Mutations at the interface of a minibinder with a DUF3775 protein

The target is a DUF3775 domain-containing protein from Rhodobacterales, or possibly one domain of it: MLDISMHKIVRVIALAREYGSDGVQTRNYIADMNEDEQSSLVALMWVGRGSYDPDDIEEARRMAVAEKTSPTETYLGGEPQLADMLEDGLDALDINVADAEDNLRERP

The starting design is a 76-residue minibinder: SLRERAKKMGFFERSLVISDIENPIIARKKAEVARTARRIMEKYGIKSPRLRLKVYNKVKREAYRRVRERVERALA

The two are predicted to dock like this:
Amino acid sequence: MLDISMHKIVRVIALAREYGSDGVQTRNYIADMNEDEQSSLVALMWVGRGSYDPDDIEEARRMAVAEKTSPTETYLGGEPQLADMLEDGLDALDINVADAEDNLRERP
Amino acid sequence: SLRERAKKMGFFERSLVISDIENPIIARKKAEVARTARRIMEKYGIKSPRLRLKVYNKVKREAYRRVRERVERALA
């Protein structure tokens, strides 16, 4: 399970599309998040990238913590496909932006 | 060499080097991904736009995984 609200994920996607992954607005928004939220974003991106199955999202989050070697906003900002990968990760977890708030309690 | 430098990088930094190599390869695979996804949709009779999108995205993620594995082997 991700430890970040859907609103924050959608906000990062929107900022990355408007200002770029490395835009100051995108980086500052990510930098202001706590470690659990940041590792959740990294794990979501890795699922969207195809590196982890969606069923392994918690393992991906633990790896994002264990293998962190630079600030999360620097890492995610260095990936031009950040927004696409985050959206693909949400799709892989079967989370629709419009449906996510209604379905979070009903999804295992 | 790039291989030697990649082994000395931190995990996040190495991940970005891999992304820089794979991204143009992935961009060139979009038509192949679409064709593969359409074959699966037809094979299983998938008509729903939502389910078609999920099939397409799954095929895309699997193709990206294979590209990334290939790049990782080249840098190992």

The binder meets the site with its second and third helices. The second faces the target's aromatic Trp46 and Tyr75 and the loop around Thr69. The third, rich in lysine and arginine, runs past the target's Gly48 to Asp53 and an acidic patch formed by Glu87, Asp88, Asp91 and Asp94. All structures and changes in binding come from computation, not measurement. Mutations always refer to the binder, and the starting design is the first running best.

Trial 1. With the running best as the baseline, Arg65Gln/Arg68Lys sharply lowers predicted affinity. Arg65 normally forms a salt bridge with the target's Asp53 and a hydrogen bond to its Gly50 backbone, while Arg68 lies against the target's Arg49 despite their like charges. The variant has no reliable pose, though neutral glutamine necessarily gives up the salt bridge.

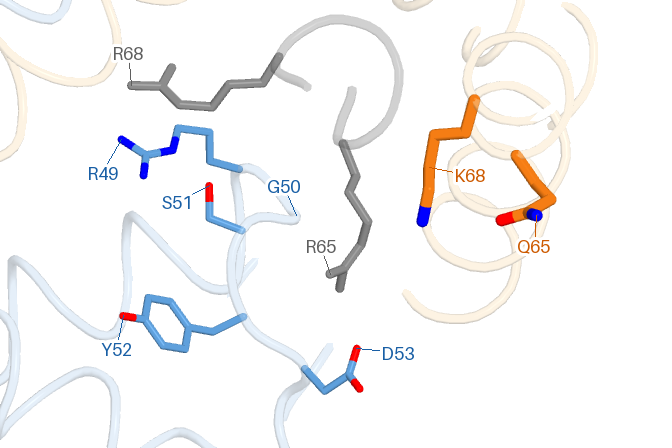
Arg65Gln/Arg68Lys overlaid on the earlier pose near target Arg49, Gly50 and Asp53, with old side chains gray, new ones orange and target residues blue. The close-ups each come from a single predicted structure, whose polar contacts are dashed; a bond that most other predictions lack is treated as absent in the text.

Trial 2. Phe11Leu/Phe12Val is predicted to be strongly unfavorable. Both phenylalanines rest on the target's Trp46, with Phe11 also meeting its Glu67 and Phe12 its Lys68, Ser70 and Tyr75. The variant cannot be placed with confidence; smaller aliphatic side chains probably cover this aromatic surface less well.

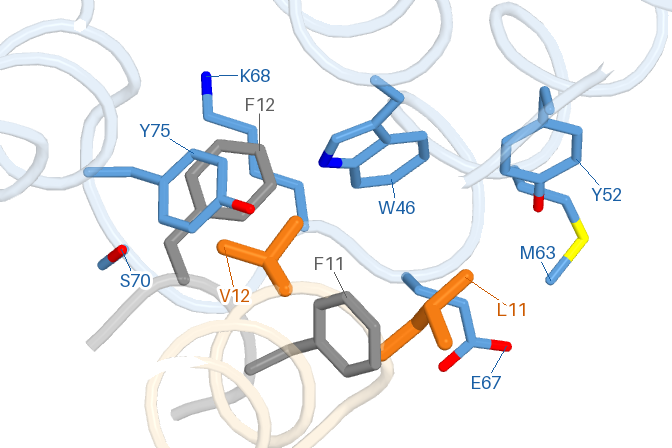
Phe11Leu/Phe12Val beside target Trp46, Glu67 and Tyr75.

Trial 3. The Gly10Leu/Ser15Phe variant's modelled grip is far looser than before, and its position is uncertain. Binder Gly10 only grazes the target's Thr69, but Ser15 hydrogen-bonds to the target's Arg49 and Tyr75. Phenylalanine cannot supply those bonds and may crowd the site.

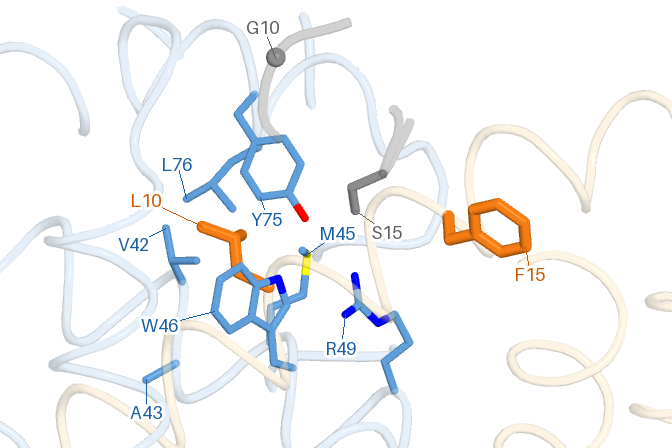
Gly10Leu/Ser15Phe overlaid on the earlier pose near target Trp46, Arg49 and Tyr75.

Trial 4. Predicted binding after Lys54Glu/Lys60Phe is much worse than that of the running best. Lys54 pairs with the target's Asp91 and Asp94, and Lys60 with its Asp88. No dependable pose emerges, plausibly because one positive charge is removed and the other reversed opposite an acidic patch.

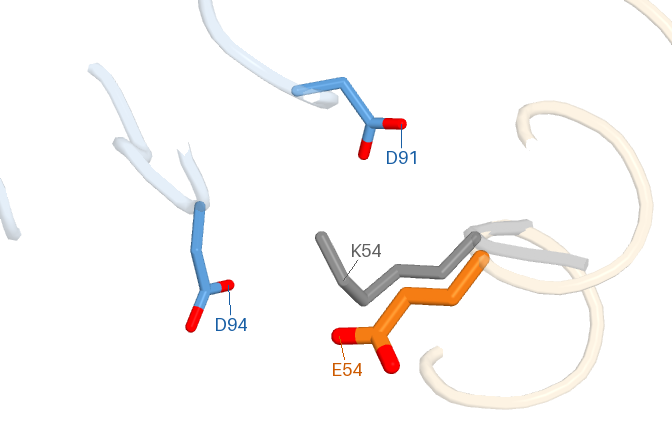
Lys54Glu overlaid on the earlier pose near target Asp91 and Asp94.

Trial 5. Phe11Arg/Arg61Tyr greatly reduces computed affinity. Arg11 gains a salt bridge to the target's Glu67 but leaves its Trp46. Tyr61 moves against the target's Gly50 and Tyr52, abandoning the arginine's salt bridge to Asp91 and hydrogen bond to the Asp88 backbone. The whole binder shifts, and the new ion pair apparently fails to repay these losses.

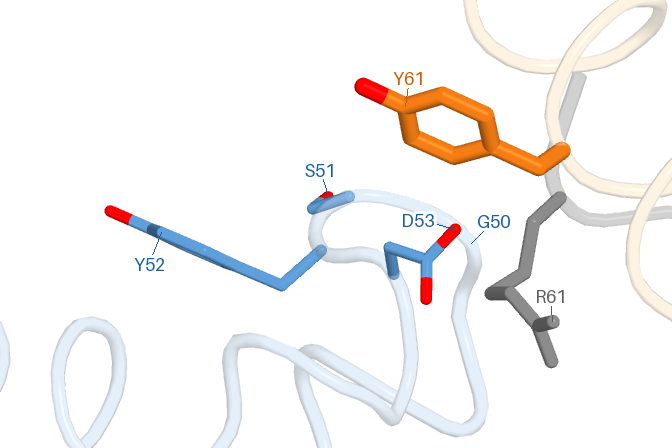
Arg61Tyr near target Gly50 and Tyr52, with the old binder overlaid on the new pose.

Trial 6. Asn57His/Lys60Glu is computed to be highly unfavorable, leaving no trustworthy pose. Asn57 ordinarily sits against the target's Asp91. Glu60 would turn a salt bridge with the target's Asp88 into repulsion, a likely cause, although the histidine's share is unknown.

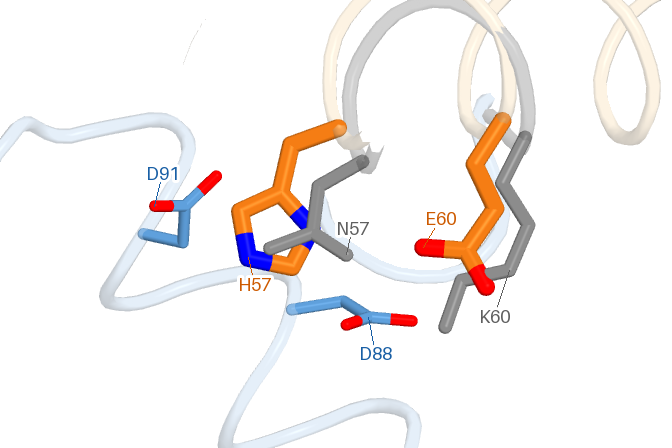
Asn57His/Lys60Glu overlaid on the earlier pose near target Asp88 and Asp91.

Trial 7. The Phe11Leu/Ser15Thr variant is predicted to hold the target far more loosely, and its placement is unresolved. Leucine removes a ring from the target's Trp46. Threonine retains a hydroxyl for the target's Arg49 and Tyr75, but its branch may fit poorly there and suits a helix less well.

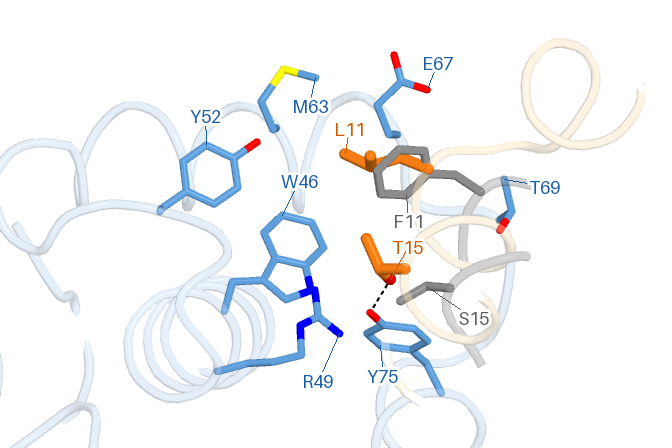
Phe11Leu/Ser15Thr beside target Trp46, Arg49 and Tyr75.

Trial 8. Expected binding after Phe11Met/Arg68Leu falls well below that of the running best. Flexible methionine replaces the ring on the target's Trp46, and leucine removes the like charge beside the target's Arg49. Without a credible pose, all that can be inferred is that any relief of repulsion is insufficient.

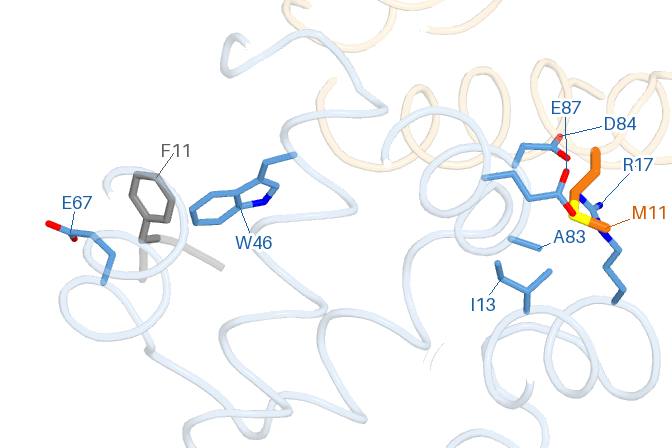
Phe11Met overlaid on the earlier pose, with target residues including Trp46 and Glu67.

Trial 9. Relative to the running best, Ser15Trp/Arg61Lys lowers predicted affinity steeply, and no convincing pose results. Tryptophan is probably too bulky for the serine's place by the target's Arg49 and Tyr75. Lysine keeps the charge of Arg61 but may not reach both the target's Asp91 and its Asp88 backbone.

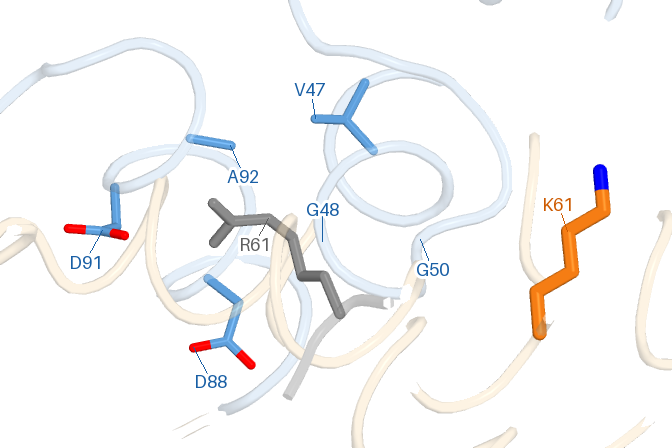
Arg61Lys overlaid on the earlier pose near target Gly48, Asp88 and Asp91.

Trial 10. Ser15Asp/Asn57Arg is predicted to be favorable. Asp15 keeps the hydrogen bond to the target's Tyr75 and turns the one to its Arg49 into a salt bridge. Where asparagine merely touched the target's Asp91, Arg57 pairs with Glu87, Asp88 and Asp91. Binder Tyr64 also reaches the target's Met85, while the binder's Asn23 and Arg50 release the target's Gln81 and Asp94, respectively. Both mutations complement local charge, so either may be responsible. This variant becomes the running best.

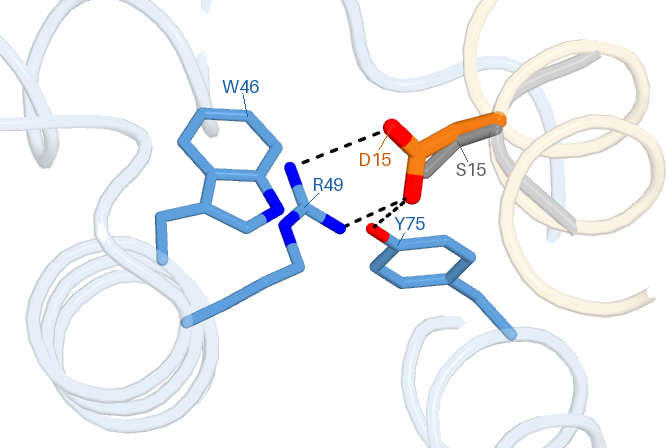
Ser15Asp beside target Trp46, Arg49 and Tyr75.

Trial 11. The Leu16Val/Lys54Glu variant's computed grip is much looser than before. Leu16 spans the target's Tyr75, Gly78 and Glu79, whereas valine reaches only Tyr75. Glu54 trades salt bridges with the target's Asp91 and Asp94 for contact with its Ile95, and binder Arg57 loses the target's Glu87. The charge reversal is the likelier cause, though it is not isolated.

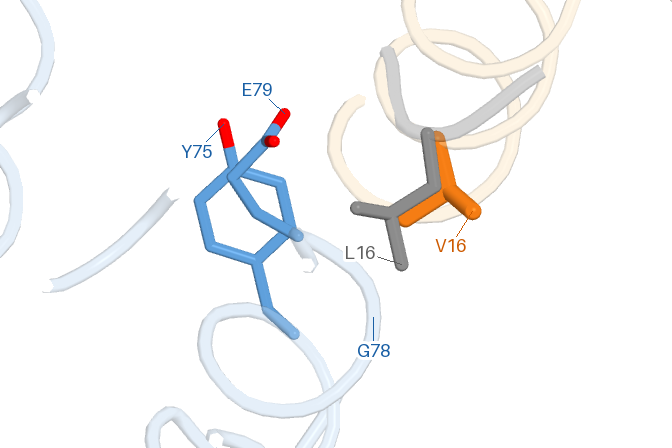
Leu16Val beside target Tyr75, Gly78 and Glu79.

Trial 12. Modelled binding after Glu13Arg/Tyr64Glu is far worse than that of the running best, with no well-defined pose. Glu13 hydrogen-bonds to the target's Thr69 and Ser70, and Tyr64 leans on its Arg49 and Met85. The mutations remove a hydrogen-bond acceptor and a broad ring, either of which could matter.

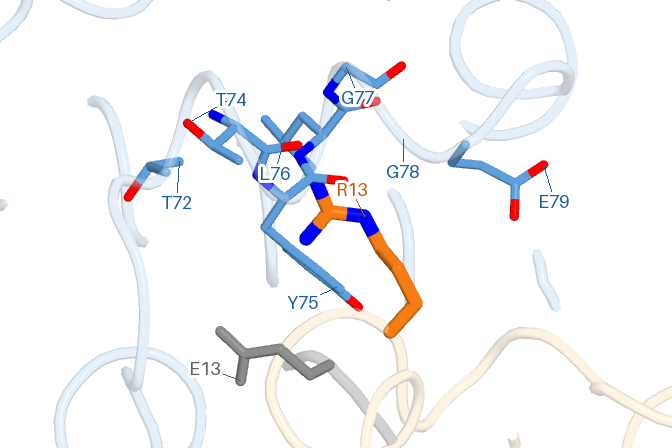
Glu13Arg overlaid on the earlier pose near target Thr74, Tyr75 and Glu79.

Trial 13. Asp15Pro/Arg65Lys causes a large drop in predicted affinity, and the pose is indeterminate. Proline cannot bond to the target's Arg49 or Tyr75 as aspartate does, and may distort the helix. Lysine may not reproduce the arginine's reach to the target's Gly50 and Asp53.

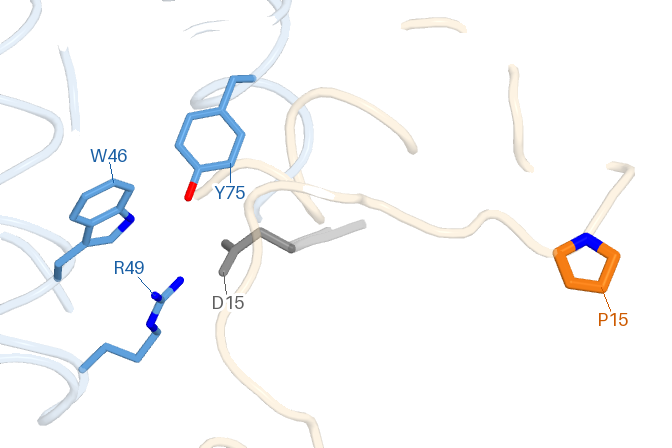
Asp15Pro overlaid on the earlier pose near target Trp46, Arg49 and Tyr75.

Trial 14. Phe11Leu/Leu16Asn is modelled as very unfavorable. Leu11 retains the phenylalanine's partners on the target, Trp46, Glu67 and Thr69. Asn16 loses the target's Glu79 but hydrogen-bonds to its Tyr75 backbone. These modest changes do not explain so large a decline, although every variant carrying Leu11 so far has fared poorly.

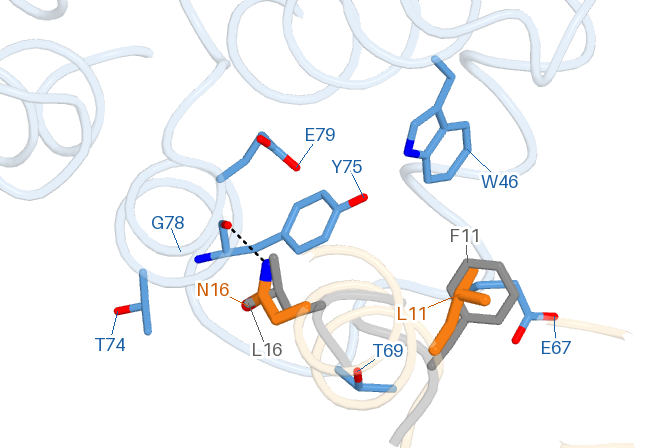
Phe11Leu/Leu16Asn beside target Trp46, Tyr75 and Gly78.

Trial 15. The Arg61Phe/Arg65Lys variant's predicted hold is far weaker than before. Phe61 only brushes the target's Gly48 and Lys65 its Gly50, so the arginines' salt bridges to Asp91 and Asp53 disappear. Binder Lys54 loses its own salt bridges too, suggesting that the arginines help seat the whole helix.

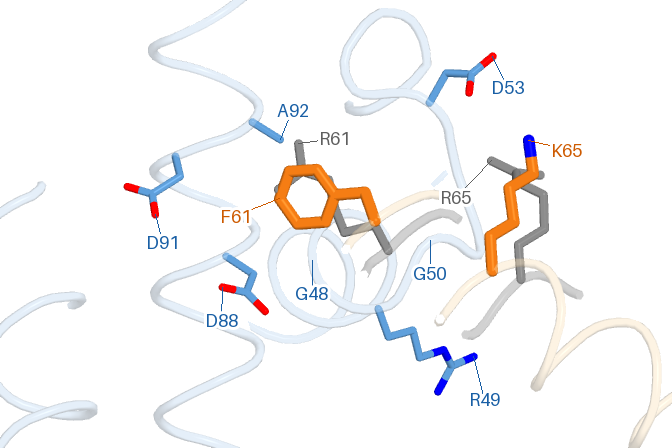
Arg61Phe/Arg65Lys beside target Gly48, Gly50, Asp53 and Asp91.

Trial 16. Computed binding after Phe12Leu/Glu22Asp is much poorer than that of the running best, and no pose is secure. Binder Glu22 makes only glancing contact with the target's Arg49, so suspicion falls on the loss of the Phe12 ring from between the target's Trp46 and Tyr75.

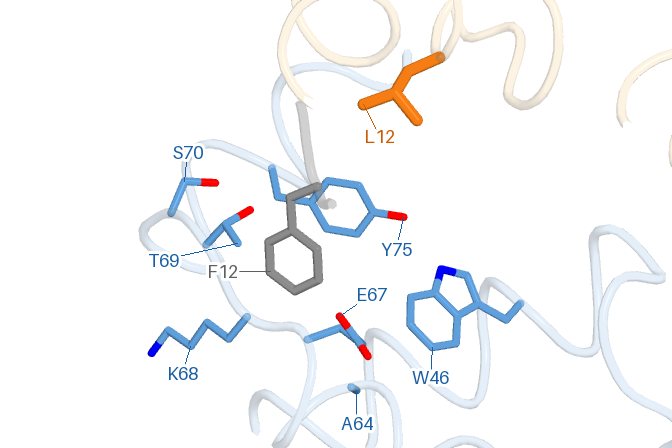
Phe12Leu overlaid on the earlier pose near target Trp46, Lys68 and Tyr75.

Trial 17. Phe11Tyr/Leu16Thr keeps predicted affinity near baseline, and the running best stands. Tyr11 preserves the ring's contacts with the target's Trp46 and Glu67 and the backbone hydrogen bond to its Thr69. Thr16 only skims the target's Tyr75 and Gly78. Unless the two effects cancel, an aromatic at position 11 seems to matter more than bulk at 16.

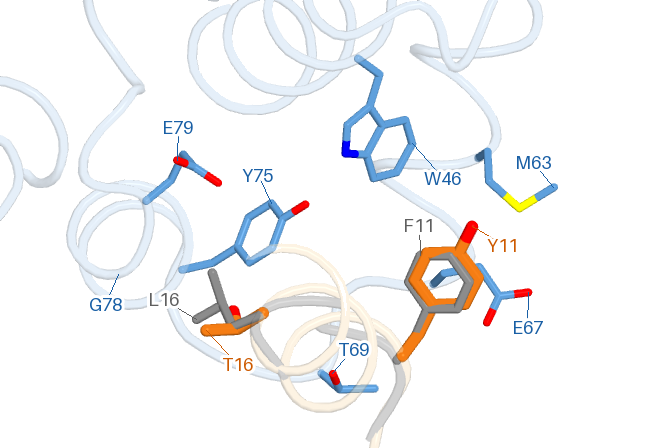
Phe11Tyr/Leu16Thr beside target Trp46, Glu67, Tyr75 and Gly78.

Trial 18. Pro24Arg/Lys58Arg has a favorable predicted effect and becomes the running best. Neither position touches the target consistently before or after, so contacts do not explain the gain. Replacing proline might steady the second helix, or the added positive charge might attract this acidic target at a distance.

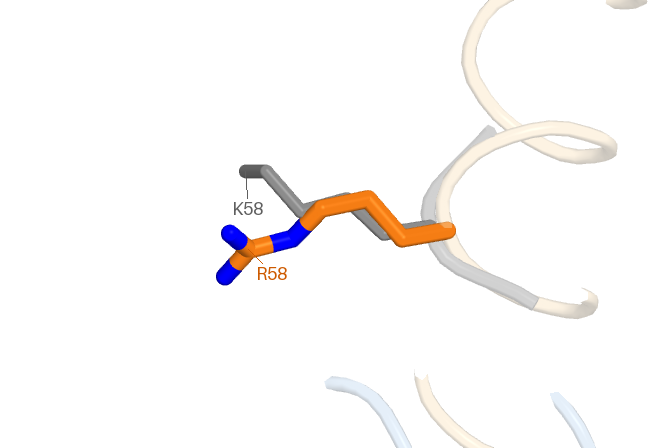
Close-up of Lys58Arg, with no target residue near enough to be drawn.

Trial 19. The Ser19Ala/Lys43Arg variant's modelled grip is about as tight as before, and the mutations are not retained. Ala19 gives up the serine's hydrogen bond to the target's Glu79, suggesting that this bond contributes little. Binder position 43 has no lasting target contact with either side chain.

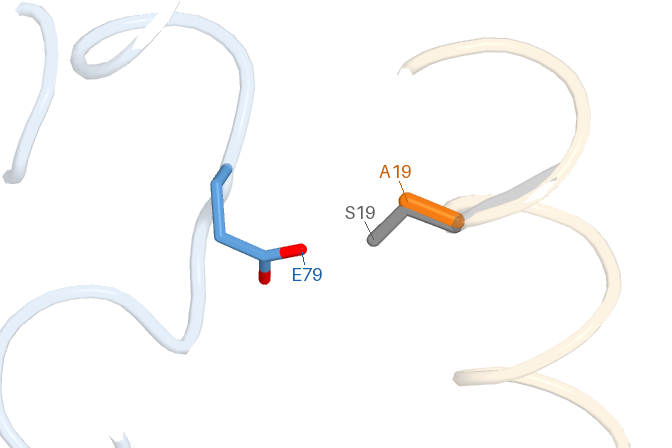
Ser19Ala beside target Glu79.

The best design overall, with a confidently modelled interface and better predicted binding than the start, carries Ser15Asp/Pro24Arg/Asn57Arg/Lys58Arg: SLRERAKKMGFFERDLVISDIENRIIARKKAEVARTARRIMEKYGIKSPRLRLKVYRRVKREAYRRVRERVERALA

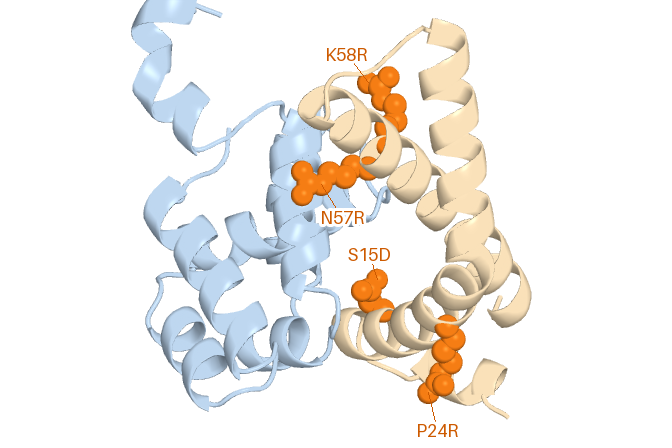
The final complex, with the target pale blue, the binder pale orange and side chains that differ from the start as orange spheres.

Because mutations came in pairs, preferences at single positions remain inferences. On the binder's second helix, the predictions favor aromatic rings against the target's Trp46: phenylalanine or tyrosine at 11 and phenylalanine at 12. At 15 they favor a small, polar side chain, ideally aspartate, to engage the target's Arg49 and Tyr75, with Glu13 retained beside the target's Thr69. Position 19 appears tolerant, and 16 can accept threonine, at least alongside Tyr11.

On the third helix, the predictions favor positive charge: the binder's Lys54, Arg57, Lys60 and Arg61 opposite the acidic patch, and its Arg65 opposite the target's Asp53. Binder Tyr64 and Arg68 are best kept beside the target's Arg49, and the arginines at 24 and 58 are favored as a pair despite lying off the interface. The predictions argue against non-aromatic residues at 11 or 12, bulky rings or proline at 15, acids at 54 or 60, and replacing Arg61 or Arg65, even with lysine.